# Side-chain changes in a minibinder against an anti-sigma factor antagonist

The target is an anti-sigma factor antagonist from Streptosporangiales.

Target sequence: MPSLTFSSQHLPGVTVIAVAGTIDTTTAHLLDDYIRRTCHHGDHIVLDLSEVPYMRGSALHVLLQTHLATQRDGAALHLASLQPGPARLLRVTEVEGMLNVHQGVEQAIRAALQAARPSPVGGPVS

Starting binder sequence: PTRFEIVLQFLLTNIGHMVKRVSKKHPEDAEEATRVYMEFKNAPKIEKDALFEFFDWLADKLEA

The two are predicted to dock like this:
């Protein structure tokens, strides 16, 4: 039975989450729940996706919801180490350009820490 | 609008772009893709699981 597993590390203003497994209709809620439980209000989020070989549209929904939530709080979501399949999914849906995609987790963490310096007011207010 | 609804509307817009691309690459699927897309656009509520199934179908067609 496919599963989705997580580990996390907290840095100043940044939560880094390593994800392993398949993100599809049956597992996407696990990612959403983990992010909600683990990330501090106002944190930038780095998702290390190096161990995620497969994503479907339900994964994209979670990523976009997280993207908007972080923007509302003046922060950002960063994706790192996308495998070819998940990267293609983001490209064909034209979502890749909206998200902060990095080749490696170190680059994503560096970007997130830089952005976490004294918090500007960010994100849309509805 | 809720964050959930904003994301669904964004996905629906991107699905519209995908439908145009599928219609060009796979003309045999154009009528079905357009019909299903219009059903989502005109629906009073978007059923997310059905939207994800349609999205996945379109993505598979574009990868083929």
């Amino acid at each position: 039975m496919p599963s989705l597993t997580f580990s996390s590390q907290h840095l100043p203003g940044v939560t880094v989450i390593a994800v392993a497994g398949t993100i599809d209709t049956t597992t996407a809620h696990l990612l959403d729940d983990y992010i909600r439980r683990t990330c501090h209000h106002g944190d930038h989020i780095v998702l290390d996706l190096s161990e995620v070989p497969y994503m479907r549209g339900s994964a994209l929904h979670v990523l976009l919801q997280t993207h908007l939530a972080t923007q509302r709080d003046g922060a950002a979501l960063h994706l790192a180490s996308l495998q070819p399949g998940p990267a293609r999914l983001l490209r064909v849906t034209e979502v890749e350009g909206m998200l902060n995609v990095h080749q490696g987790v170190e680059q994503a963490i560096r970007a997130a820490l830089q952005a976490a310096r004294p918090s500007p007011v960010g994100g849309p207010v509805s | 609008p809720t964050r959930f609804e904003i994301v669904l509307q964004f996905l629906l817009t991107n699905i519209g772009h995908m439908v145009k691309r599928v219609s060009k690459k796979h003309p045999e699927d154009a009528e079905e893709a357009t019909r299903v897309y219009m059903e989502f656009k005109n629906a009073p509520k978007i059923e997310k699981d059905a939207l994800f199934e349609f999205f996945d179908w379109l993505a598979d067609k574009l990868e083929a």

All structures and binding outcomes here are computed predictions, not measurements.

## Trial 1: F55Y + D60Y

On the binder's third helix, F55 rests against target G57, L60, L89 and T93, while D60 forms a salt bridge with target R56. Does F55Y + D60Y leave predicted binding unchanged?

No, it goes down, and the variant has no reliable placement on the target. Burying a hydroxyl among leucines could be costly, as could removing a charge pair, but the effects cannot be separated. The starting design remains the parent, the best design so far and the basis of the next trial.

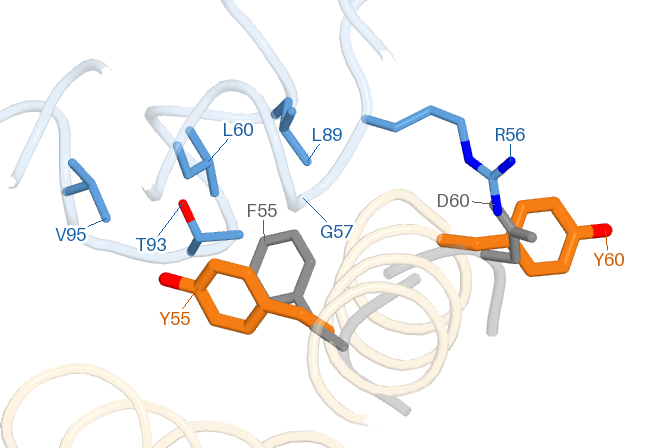
F55Y + D60Y near target R56, G57, L60, L89 and T93, with old side chains in gray, new ones in orange and target residues in blue. Throughout, dashed lines are the polar contacts of just the one model drawn; the description keeps to bonds found in a majority of the models.

## Trial 2: F52L

Binder F52, also on helix 3, lies against target G57, S58 and H61. Would you call F52L a gain or a loss for binding?

The prediction is a large gain. Leucine touches the same residues, and binder K48 now reaches target H61. A smaller hydrophobic side chain probably lets the helices fit together more comfortably. This variant becomes the parent.

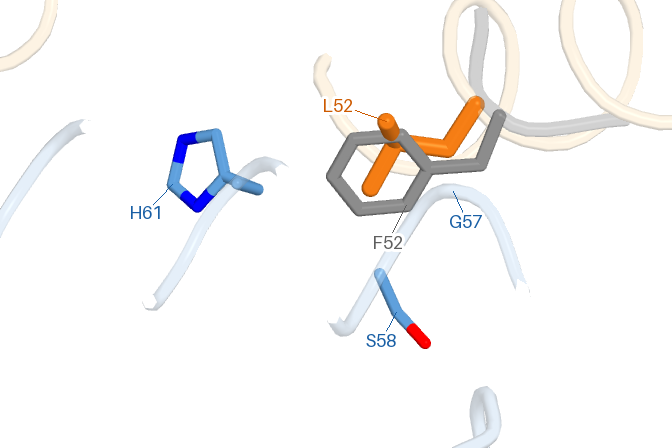
F52L beside target G57, S58 and H61.

## Trial 3: V7Q + K48Y

Binder V7, on helix 1, sits among target H61, L64 and Q65, and binder K48, on helix 3, also touches H61. True or false: V7Q + K48Y strengthens predicted binding.

False; it gets much weaker, and the parent stays. No trustworthy model of the complex emerges. Glutamine may be too long and polar for the valine's niche, or tyrosine may crowd target H61.

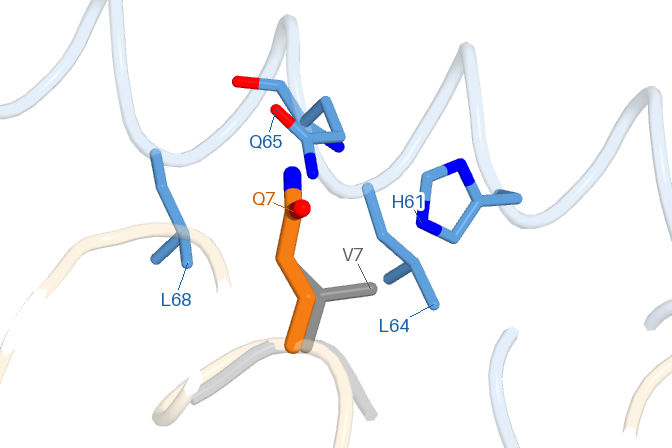
V7Q, with the variant laid onto the parent's pose, near target H61, L64, Q65 and L68.

## Trial 4: D56P

On helix 3, binder D56 lies against target R56, forms a salt bridge with it and hydrogen-bonds to the backbone of target G57. How does D56P affect the computed favourability of binding?

It drops sharply, so the parent is kept. The variant's position on the target is uncertain. Proline cannot supply aspartate's polar interactions, which probably matters, and it may also distort the helix.

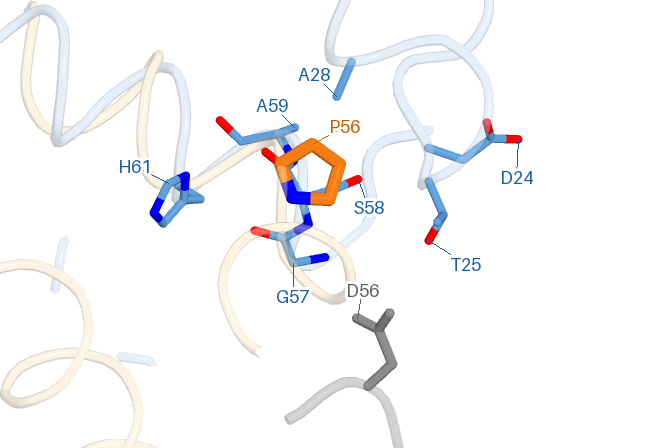
D56P, with the variant overlaid on the parent's pose, near target D24, T25, G57, S58 and H61.

## Trial 5: F10I + L11H

On helix 1, binder F10 contacts target L64, V95 and M98, and its neighbour L11 also touches L64. Compared with the parent, does F10I + L11H improve predicted binding?

Yes, greatly, and both mutations pass into the new parent. I10 keeps the contact with target M98, while H11 meets target L60 and H61 and hydrogen-bonds to the latter. Binder N14 gains a hydrogen bond to the backbone of target T93. Less bulk at position 10 or the histidine's new contacts could be responsible; this trial alone cannot say which.

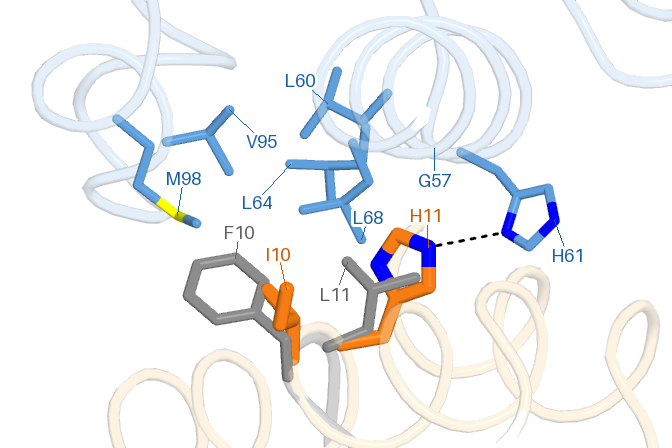
F10I + L11H among target L60, H61, L64, V95 and M98.

## Trial 6: D56W

Binder D56 still pairs with target R56 and bonds to the backbone of target G57. Is modelled binding unchanged by D56W?

No, it falls steeply, and the parent stands. With no dependable structure for the complex, the reason is a guess from chemistry: tryptophan is bulky and uncharged, a poor substitute for a small carboxylate facing an arginine.

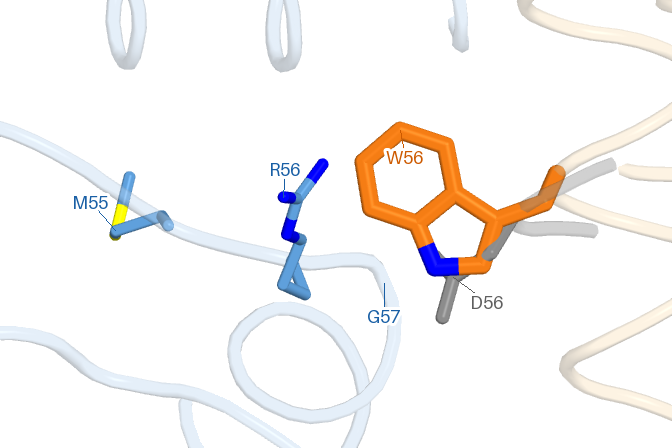
D56W beside target M55, R56 and G57.

## Trial 7: L52F

Binder L52 nestles against target G57, S58 and H61. In your view, is restoring phenylalanine with L52F a gain or a loss?

It is a large loss in predicted binding, so the parent keeps leucine. The ring touches the same target residues, and the contacts alone do not explain the difference. Together with trial 2, the result suggests that leucine's size and shape suit this patch better.

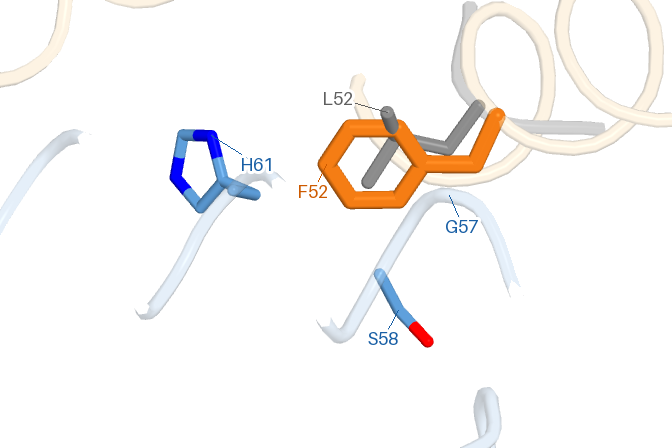
L52F against target G57, S58 and H61.

## Trial 8: H11L

Binder H11 touches target L60 and H61 and hydrogen-bonds to H61. True or false: H11L is expected to strengthen binding.

True, predicted binding improves, and this variant becomes the parent. L11 returns to target L64, and binder N14 adds a hydrogen bond to the backbone of target E94. A hydrophobic contact may be worth more here than a hydrogen bond that requires histidine to shed water. The new parent differs from that of trial 2 only by F10I, so the advance over that design belongs to the isoleucine.

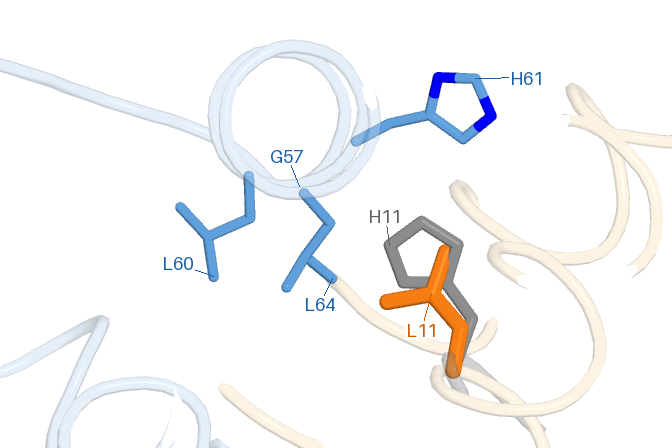
H11L near target G57, L60, H61 and L64.

## Trial 9: R21Y

Binder R21, on helix 1, hydrogen-bonds to the backbone of target V92 and forms a salt bridge with E94 in a target loop. What does R21Y do to the predicted favourability of binding?

It goes down a long way, and the parent is retained. Tyrosine leans on target V92 but makes neither polar interaction. Other contacts rearrange, and binder N14 loses its bond to the backbone of target E94. Arginine's reach and positive charge probably secure this end of the helix.

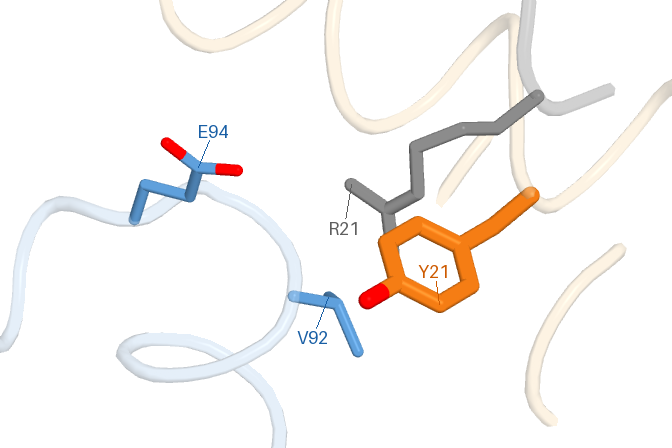
R21Y beside target V92 and E94.

## Trial 10: F4D

Near the start of helix 1, binder F4 rests on target H61. Does the F4D version have better predicted binding than the parent?

No, the two are on a par, and the parent keeps F4. Aspartate hydrogen-bonds to target H61 and Q65. These polar contacts seem to compensate for the lost ring, suggesting that the position can work with quite different chemistries.

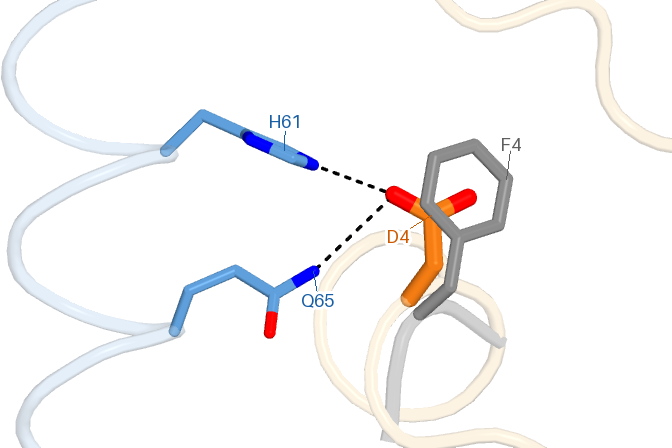
F4D next to target H61 and Q65.

## Trial 11: D56T

Binder D56 engages both the charge of target R56 and the backbone of target G57. Does D56T leave computed binding where it is?

No, it weakens greatly, and the mutation is dropped. Threonine touches target G57 and hydrogen-bonds to target H61, but the salt bridge and backbone bond are gone. The binder shifts, and its R3 loses contact with target Q65, L68 and A69. Being small and polar is apparently not enough to hold the original alignment.

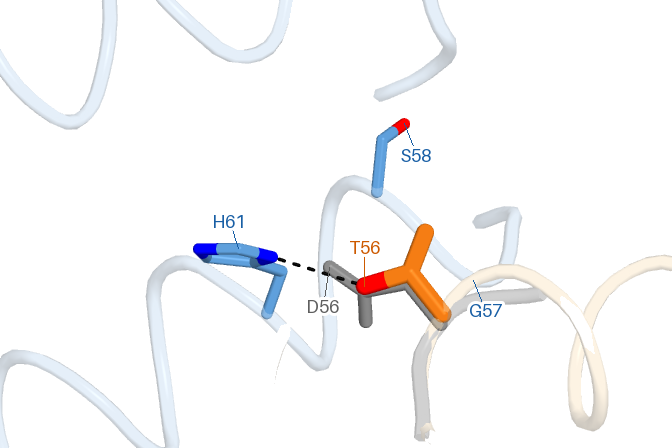
D56T, with the old binder laid onto the new pose, near target G57, S58 and H61.

## Trial 12: I10Y + D56W

Binder I10 touches target M98, while binder D56 holds target R56 and G57. Would you expect a gain or a loss from I10Y + D56W?

A heavy loss of binding is predicted, and the parent stays. The variant cannot be placed with confidence. D56W was very damaging alone in trial 6 and could account for this result, so little can be concluded about tyrosine at position 10.

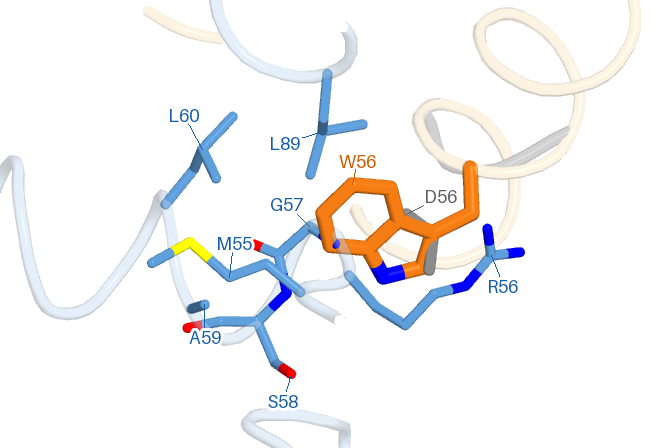
D56W, with the variant superimposed on the parent's pose, near target M55, R56, G57, L60 and L89.

## Trial 13: I10V + R21F

Binder I10 meets target M98, and binder R21 makes its polar links to target V92 and E94. True or false: I10V + R21F strengthens modelled binding.

False; it becomes far weaker, and neither mutation is kept. V10 touches target L64 and M98, while F21 only rests against target V92. Binder L11 and N14 gain contacts, but binder R3 loses some. The missing arginine interactions are a likely cause, as in trial 9, although valine may contribute.

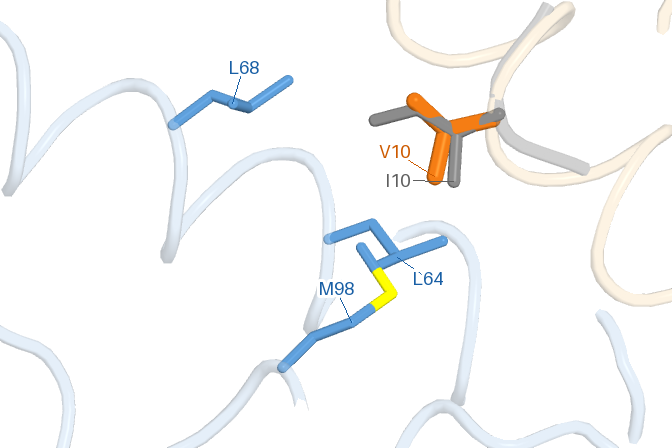
I10V among target L64, L68 and M98.

## Trial 14: D56E

The carboxylate of binder D56 bridges to target R56 and bonds to the backbone of target G57. How is the computed favourability of binding affected by D56E, which lengthens the side chain by one carbon?

It falls sharply, so aspartate stays in the parent. Glutamate preserves both the salt bridge and the backbone bond, so the contacts do not explain the loss. Perhaps the longer, more flexible chain pays a higher price to hold the same geometry.

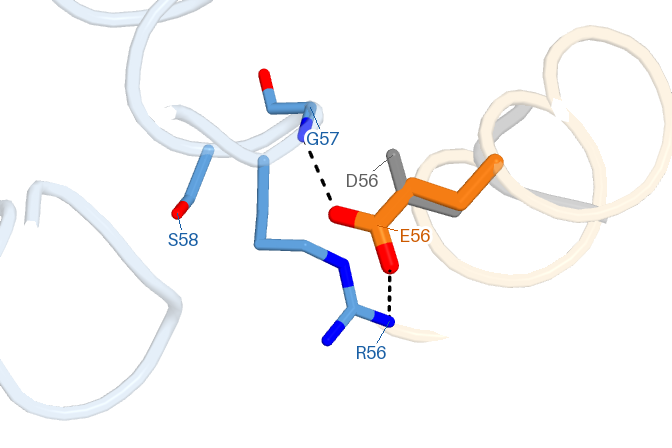
D56E beside target R56, G57 and S58.

## Trial 15: R3Q + R21M

Binder R3, early in helix 1, hydrogen-bonds to target Q65, lies along Q65, L68 and A69, and sits near the like charge of target R72. Binder R21 links to target V92 and E94. Relative to the parent, does R3Q + R21M improve predicted binding?

No, it declines greatly, and the parent is unchanged. Q3 touches target L68 and hydrogen-bonds to target R72 and the Q65 backbone. M21 merely contacts target V92, and binder N14 loses its bonds to the target backbone. Any relief of repulsion at position 3 is probably outweighed by losing R21, though neither mutation is tested alone.

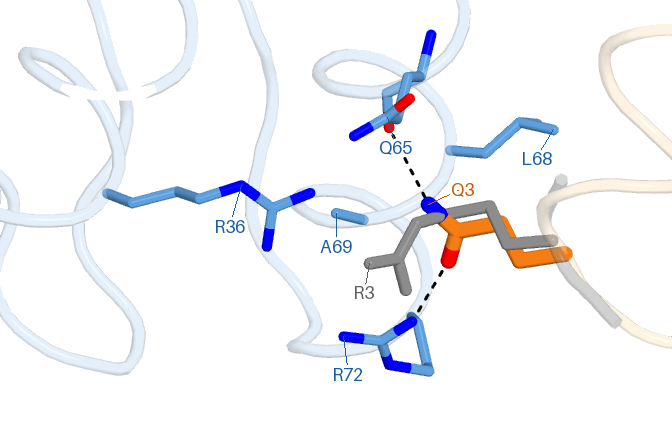
R3Q near target R36, Q65, L68, A69 and R72.

## Trial 16: L8Q

Binder L8, on helix 1, only grazes target H61. Does L8Q leave predicted binding unchanged?

Yes, essentially unchanged, and the parent keeps L8. Glutamine makes no lasting contact with the target. The position probably lies too far toward the rim of the interface for the swap to matter.

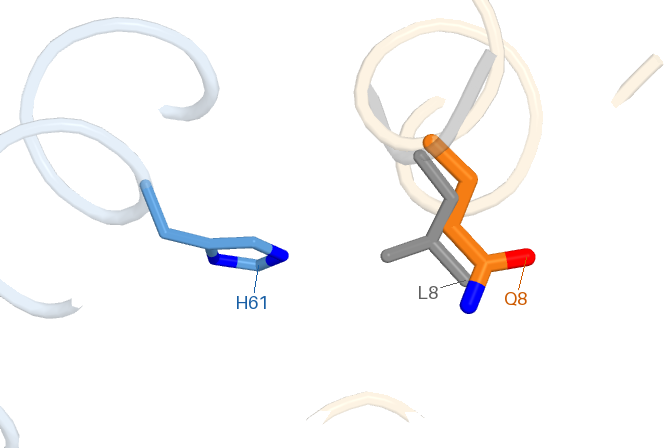
L8Q near target H61.

## Trial 17: R3T + L8S

Binder R3 lies along target Q65, L68 and A69, near R72, while binder L8 brushes target H61. Is R3T + L8S, in your view, a gain or a loss for binding?

Seemingly neither; the prediction is a wash, and the parent stays. T3 touches only target Q65, S8 has no persistent partner, and binder F4 loses contact with target H61. These peripheral contacts may be worth little, or removing the repulsion with target R72 may offset their loss.

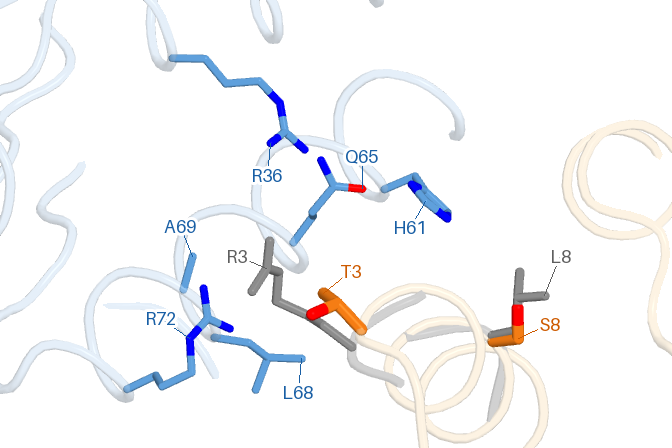
R3T + L8S near target H61, Q65, L68, A69 and R72.

## The best design and what the target favors

The design from trial 8 ranks highest. It differs from the start by F10I + F52L, with far better predicted binding and a confidently modelled interface.

Final binder sequence: PTRFEIVLQILLTNIGHMVKRVSKKHPEDAEEATRVYMEFKNAPKIEKDALLEFFDWLADKLEA

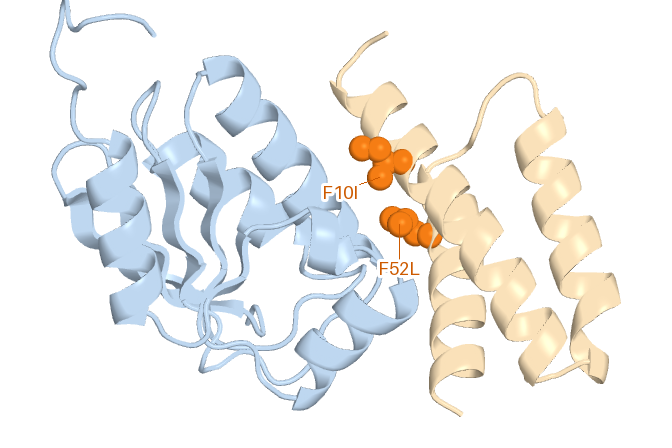
The whole final complex, with the target in pale blue, the binder in pale orange and the side chains changed by F10I + F52L as orange spheres.

The predictions favor a hydrophobic centre with moderately sized side chains at key binder positions: leucine at 52 against target G57, S58 and H61, isoleucine at 10 against target M98, and leucine at 11 against target L64. Binder V7 and F55 also sit in this centre and seem worth keeping, although each was changed only alongside another mutation.

Around that centre, the predictions favor specific charged anchors. Binder position 56 does best with aspartate, facing target R56 and the G57 backbone. Position 21 does best with arginine, reaching target E94 and the V92 backbone. Binder positions 3, 4 and 8 are more forgiving and can take polar residues with little predicted change.

The choices to avoid, by these predictions, are phenylalanine at binder position 10 or 52, histidine in place of L11, an uncharged replacement for R21, and any of the tested substitutes for D56, even the closely related glutamate.